Researcher: The target is Tyrosine-protein kinase receptor UFO-like, from Pogona vitticeps.

Target sequence: MNDAPLEFAETNEIEVPMGDKEWVTTSELILPSVRIRDVGSYKCKTVAKGNEIFSDDTYLQLEGVYFQKHPESLSASLDKSAKLSCSFRARPIVEPAEISWMRNGAPLELAENNQSQVALDEKEWVTTSELIISSVDYTDVGHYKCVATAEGSKIFSNDAYLGLRG

Starting minibinder: MKFYKLPPDPKYGSDPRIIAMLIRKEVDGEIKAFLILRYIDENGNVKTLSEQEVPLEVVDNVESLEIIIEN

In silico complex, binder last:
Amino acid sequence: MNDAPLEFAETNEIEVPMGDKEWVTTSELILPSVRIRDVGSYKCKTVAKGNEIFSDDTYLQLEGVYFQKHPESLSASLDKSAKLSCSFRARPIVEPAEISWMRNGAPLELAENNQSQVALDEKEWVTTSELIISSVDYTDVGHYKCVATAEGSKIFSNDAYLGLRG
Amino acid sequence: MKFYKLPPDPKYGSDPRIIAMLIRKEVDGEIKAFLILRYIDENGNVKTLSEQEVPLEVVDNVESLEIIIEN
Repeated sequence: MNDAPLEFAETNEIEVPMGDKEWVTTSELILPSVRIRDVGSYKCKTVAKGNEIFSDDTYLQLEGVYFQKHPESLSASLDKSAKLSCSFRARPIVEPAEISWMRNGAPLELAENNQSQVALDEKEWVTTSELIISSVDYTDVGHYKCVATAEGSKIFSNDAYLGLRG
Repeated sequence: MKFYKLPPDPKYGSDPRIIAMLIRKEVDGEIKAFLILRYIDENGNVKTLSEQEVPLEVVDNVESLEIIIEN
């Protein structure tokens, strides 16, 4: 579980008096030029009298950073080829994302894939990846997802199940 | 506790940010406390990500307030 404190931005405590009945104690995290590295789950923690209180987790999704195509579940036949594909779109970004694949939560380091990276604008890119399984066997069954890596951060697609046809 | 407002920075003045807040406000004649997480985009639009009532003594005794990113 990744509950690490933020390391790349300064958090400032700010208290703003708002009349007799309302006080504001604040902490701010500045996100210079919102980027892929800023996508993720956020929460806050306060300490009072040595007791910790956490907010609920919330996910910050950026409008211009998303998988426009997720892998889709399929039923494959033994000894036949199978393909899974996904497409990741990012704006703004100066270099395209790279896509890798996971199976059952583990990286597929030896996987054969075709990747293309297309600029839609000077700061907008689409990366598409096809995972190719040339001869399906029982070890290929499982849950697959894409991992888009850009600017040192990872964004995950939905899971897709590759099963065997009856 | 010190009071100050983060002023606009010419370099980061409209940069998006996440703000964690501990506030008091009057709700139906009672003073209540809330722990709030808000996102402010580059256009100044505010989106409340989380709002949670907390015991009033939390605001009275706050020692720290931190924003945590989970990946």

All structures and outcomes here are computed, not measured, with each effect judged by comparing predicted interfaces.

What does I67L do? Binder I67 rests against target E28 and L29.

Modeller: Predicted affinity is higher, so this mutant becomes the parent. L67 meets target I30, L31 and Y42, and the pose shifts, with binder I18 trading its backbone partner L29 for L31. Leucine branches farther from the backbone than isoleucine and may suit this altered, largely hydrophobic fit.

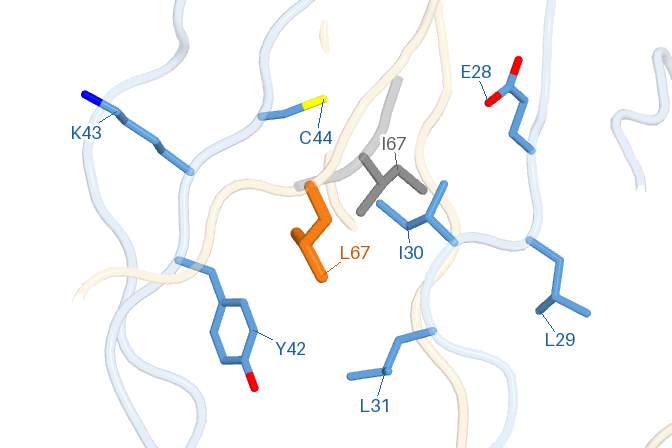
I67L near target L29, I30, L31 and Y42, with the old side chain gray, the new one orange and target residues blue. Throughout, dashed lines are the polar contacts of just the one model drawn; the description keeps to bonds found in a majority of the models.

Researcher: And K2R? Binder K2 has no consistent contact with the target.

Modeller: It is predicted to impair binding, and the parent stays. R2 only grazes target D20, while binder A20 picks up target C44. The charge is preserved, and these contacts don't explain the drop.

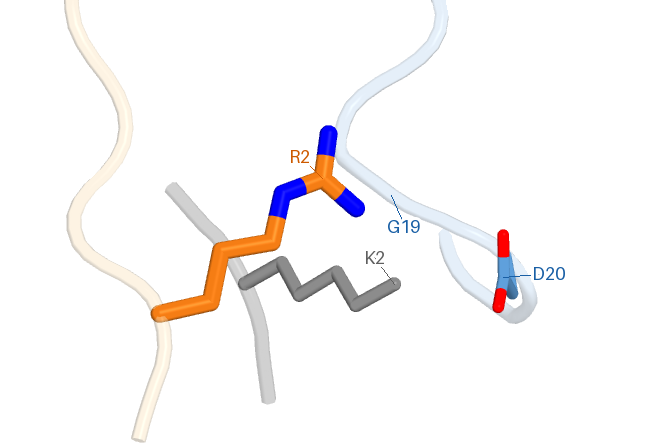
K2R beside target G19 and D20.

Researcher: What about E66K? Binder E66 lies against target K45, making both backbone hydrogen bonding and a salt bridge with it.

Modeller: Predicted binding is far weaker, so the substitution is dropped. The complex has no reliable pose from which to read new contacts. Reversing the charge probably turns attraction to K45 into repulsion, just where the strands pair.

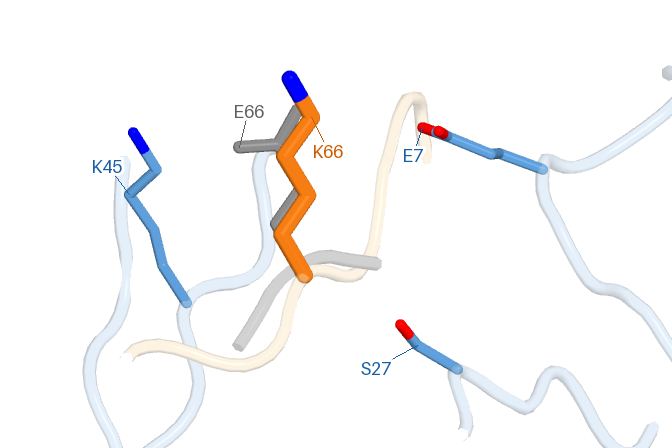
E66K with target E7, S27 and K45.

Researcher: How does K11Y+P16L+L67I fare? Binder K11 has no steady partner, P16 pairs with the backbone of target V34, and L67 touches target I30, L31 and Y42.

Modeller: The combination is predicted to improve binding and is carried forward. The pose moves again, returning I67 to target E28 and L29. Y11 brushes target P92, while L16 pairs with target L31 and nestles against L31, V34 and L60. Leucine supplies hydrophobic bulk and a backbone NH that proline lacks, which may help, but this mutant cannot separate the substitutions.

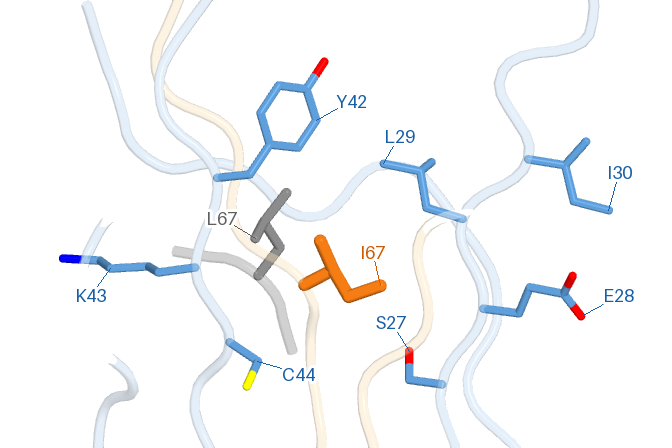
L67I, one substitution in this mutant, among target E28, L29, I30 and Y42.

Researcher: Binder I69 sits against target L29 and Y42. What happens with I69N?

Modeller: Predicted affinity is about the same, and the parent is retained. N69 keeps Y42 but loses L29, and binder N71 gives up its hydrogen bond to the backbone of target R37. A hydrophobic side chain seems dispensable here.

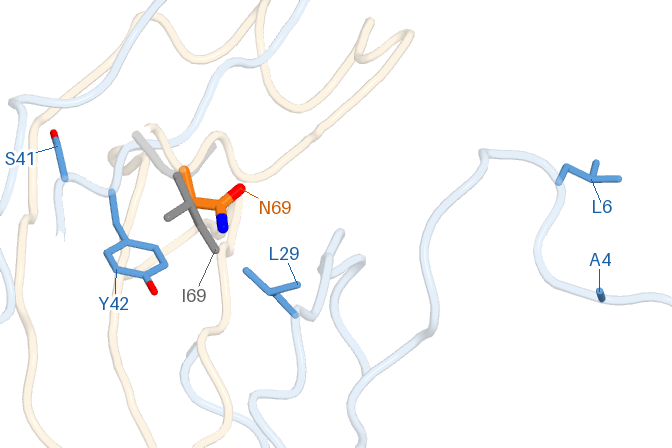
I69N near target L29 and Y42.

Researcher: And Q52F, where binder Q52 hydrogen-bonds to the backbone of target F54?

Modeller: There is little change in predicted binding, so Q52 stays. The phenyl ring cannot make that bond and instead lies against target S55 and D56. Contacts elsewhere come and go, so gains may offset losses.

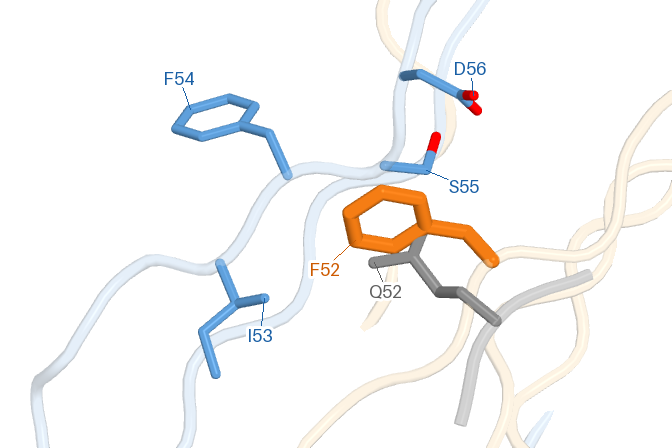
Q52F alongside target F54, S55 and D56.

Researcher: What about E63D? Binder E63 pairs with the backbone of target V47, touches V47, A48 and K49, and hydrogen-bonds to the backbones of K49 and G50.

Modeller: Predicted affinity holds roughly level, and E63 remains. The shorter aspartate keeps its V47 contacts and the bond to K49, but loses the rest. Glutamate's extra reach apparently adds little.

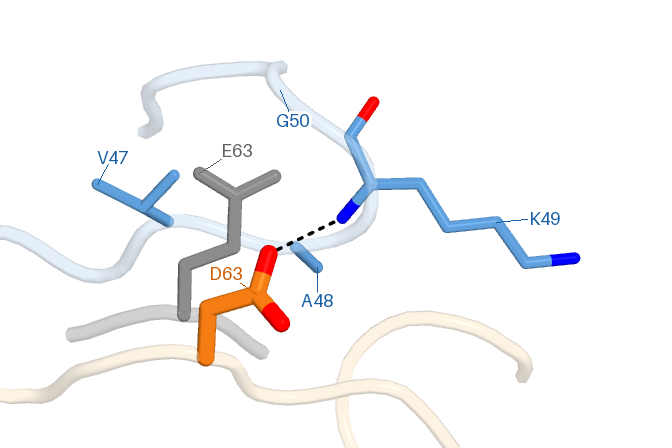
E63D by target V47, A48, K49 and G50.

Researcher: Back at binder I69, which touches target L29 and Y42, what does I69F do?

Modeller: It is predicted neither to improve nor to impair binding appreciably, and isn't kept. F69 leaves L29 and spreads over target D38, V39, G40 and Y42. Isoleucine, asparagine and phenylalanine all touch Y42 and fare alike, suggesting a permissive position.

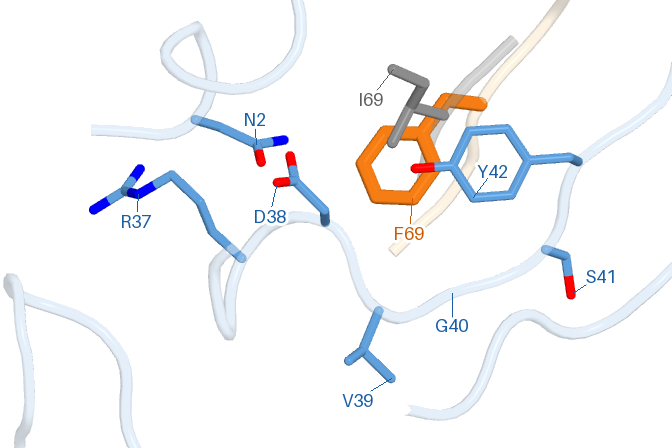
I69F with target D38, V39, G40 and Y42.

Researcher: How about K2R+Y12H+I67V? Binder K2 now skims target Y59, Y12 leans on target K123, and I67 touches target E28 and L29.

Modeller: Predicted binding is essentially unchanged, as is the parent. Neither R2 nor H12 has a lasting target contact, and the smaller V67 retains only L29. Binder R17 gains packing against target E28, perhaps compensating. Opposing effects could be hidden here, since K2R alone was unfavorable in an earlier parent.

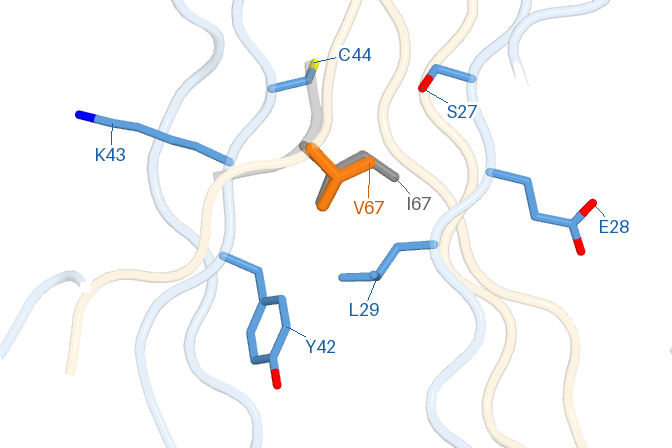
I67V, one substitution in this mutant, near target E28 and L29.

Researcher: Binder P8, in a loop, rests on target R91. What comes of P8I?

Modeller: Predicted binding is stronger, making this the new parent. I8 settles against target V34 and L62 and pairs with the backbone of target E63. Nearby, binder F3 gains target S157 and N158, and binder Y4 gains target L60. Isoleucine probably suits the hydrophobic patch, and removing proline's ring frees the backbone to hydrogen-bond as a strand does.

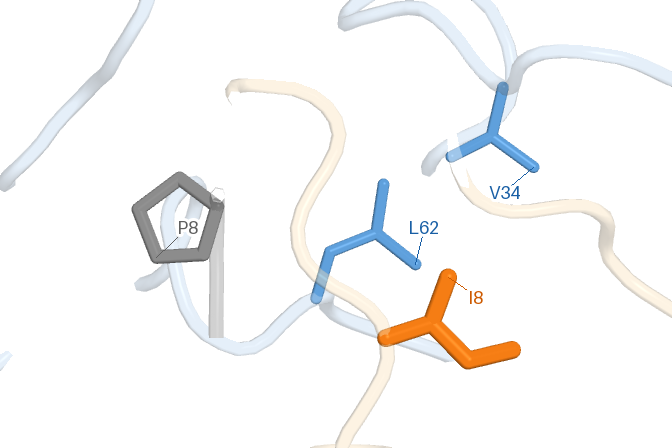
P8I next to target V34 and L62, with the old binder laid onto the new pose.

Researcher: What about L16P? Binder L16 pairs with the backbone of target L31, and its side chain meets L31, V34 and Y42.

Modeller: Predicted affinity is lower, so leucine stays. P16 retains backbone bonding to L31 but packs only against V34, and binder F3 loses target S157 and N158. Since the pairing survives, reduced hydrophobic coverage is a plausible cause. That supports a contribution from P16L in the earlier combination, though the parent has since changed.

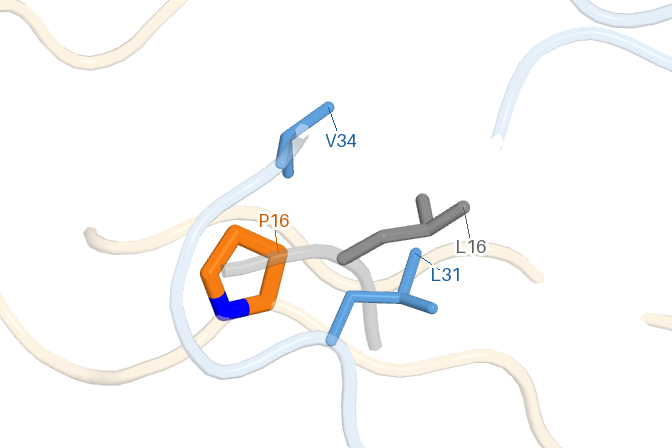
L16P near target L31 and V34, with the old binder laid onto the new pose.

Researcher: And L65V? Binder L65 contacts target T25, T26, S27 and T46, with a backbone hydrogen bond to S27.

Modeller: Predicted affinity hardly moves, and the parent stands. V65 touches only T25, and binder I68 loses target F54. Leucine's wider reach over these small polar residues seems to be worth little.

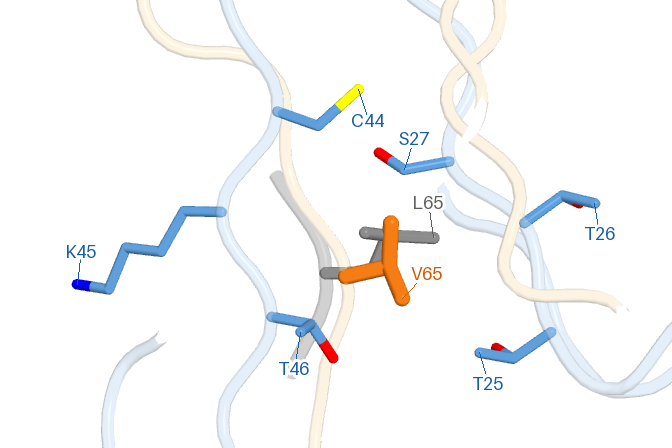
L65V among target T25, T26, S27 and T46.

Researcher: What does D9A+N71L do? Binder D9 forms a salt bridge with target R91, and N71 hydrogen-bonds to the backbone of target R37.

Modeller: The pair is predicted to impair binding and is discarded. A9 lies against target E63 and L71 against target D38, while binder M1 and K2 lose their hold on target Y59. Replacing polar partners with nonpolar groups beside acidic residues may be costly. The R37 bond also vanished harmlessly with I69N, which casts suspicion on D9A without isolating it.

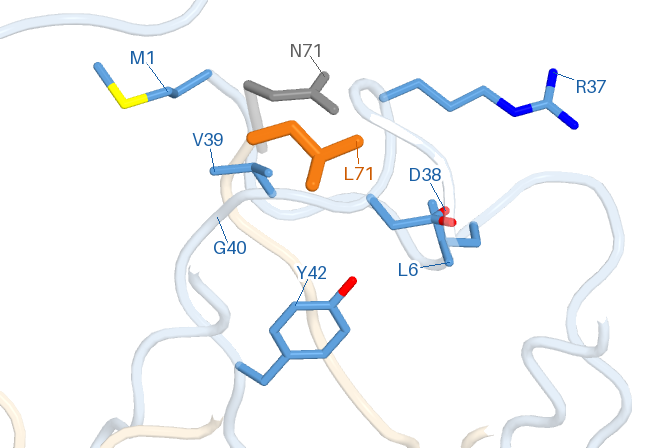
N71L, one substitution in this mutant, near target R37 and D38.

Researcher: How does E70G fare? Binder E70 pairs with the backbone of target S41 and forms a salt bridge with K43, but also sits near the like charge of target D57.

Modeller: Predicted binding is about as strong as before, so E70 is retained. Glycine preserves the S41 pairing, while binder N71 loses its bond to target R37. Removing the acid removes an attraction and a repulsion together, which may roughly cancel.

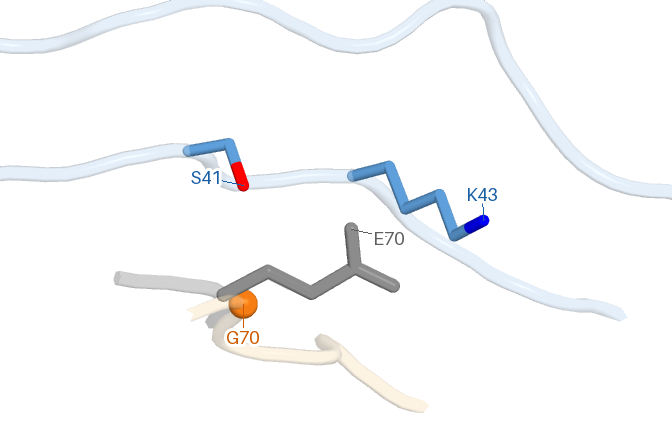
E70G beside target S41 and K43.

Researcher: What about I18D+E26W? Binder I18 pairs with the backbone of target L29, and binder E26 is close to the similarly charged target D20.

Modeller: Predicted affinity is much lower, and neither is kept. The pose is too uncertain to assign contacts. Aspartate is a poor strand former and would put a charge near hydrophobic target residues, so it may disrupt the pairing. The bulky tryptophan could also be responsible.

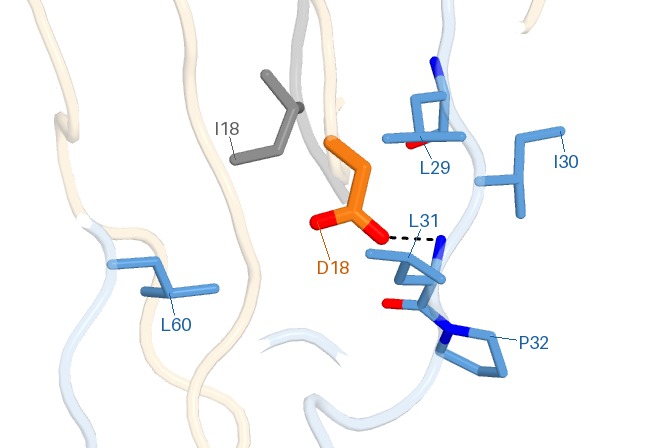
I18D, one substitution in this mutant, with target L29, I30 and L31.

Researcher: And S14D+L65V? Binder S14 bonds backbone to backbone with target S33 and V34, while L65 still contacts target T25, T26, S27 and T46.

Modeller: This mutant has higher predicted affinity and becomes the parent. D14 keeps the same backbone partners, and V65 again touches only T25. L65V alone made little difference in the same parent, so the gain points to S14D, by itself or together with valine. Aspartate might steady the loop, but the contacts show no clear cause.

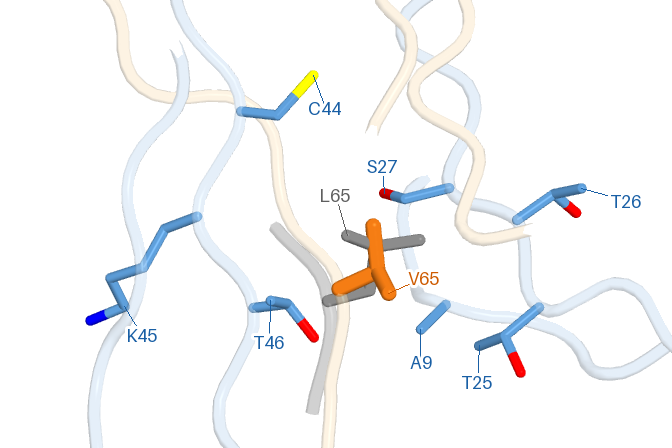
L65V, one substitution in this mutant, near target T25, S27 and T46.

Researcher: What happens with L6K+Q52N? Binder L6 rests on target L60 and pairs with the backbones of target Q61 and E63. Binder Q52 touches target S55 and hydrogen-bonds to the backbones of F54 and D56.

Modeller: It is predicted to impair binding severely, so the parent stays. N52 keeps S55 and D56 but loses F54. K6 abandons its former partners for a backbone hydrogen bond to target T58. Binder K2 loses its pairing with target Y59 and I8 takes it over, suggesting that the first strand has slipped. Lysine in place of a hydrophobic contact is the likelier cause, given that position 52 tolerated phenylalanine earlier, but neither substitution appears alone.

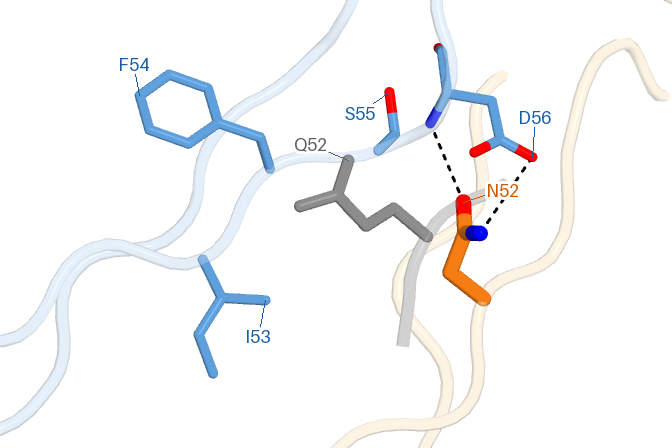
Q52N, one substitution in this mutant, beside target F54, S55 and D56.

Researcher: Which design is best overall?

Modeller: The parent established by S14D+L65V. It differs from the start by P8I+K11Y+S14D+P16L+L65V, with far stronger predicted binding and a confidently modelled interface.

Final sequence: MKFYKLPIDPYYGDDLRIIAMLIRKEVDGEIKAFLILRYIDENGNVKTLSEQEVPLEVVDNVESVEIIIEN

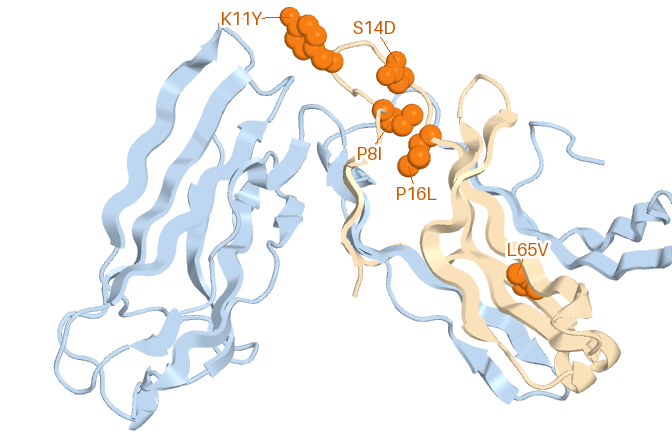
The final complex, with the target pale blue, the binder pale orange and side chains that differ from the start as orange spheres.

Researcher: What does this target want from a binder?

Modeller: The predictions favor extensive backbone pairing. Binder positions 2 to 8 run along target Y59 to E63, positions 16 to 22 along target L31 back to T25, and positions 63 to 70 along target V47 back to S41.

On that framework they favor hydrophobic side chains in the binder: isoleucine at 8 against target V34 and L62, leucine at 16 against target L31, and probably leucine at 6 against target L60. An acid suits binder 66, opposite target K45. Less certainly, aspartate suits binder 9, facing target R91, and binder 14. Binder positions 52, 63, 65, 69 and 70 tolerate the single substitutions tried, while the preference at 67 may depend on the pose.

The predictions argue against proline at binder 8 or 16, lysine at 66 and, more tentatively, arginine at 2. Charges at binder 6 and 18 also look risky, although that evidence comes only from combined substitutions.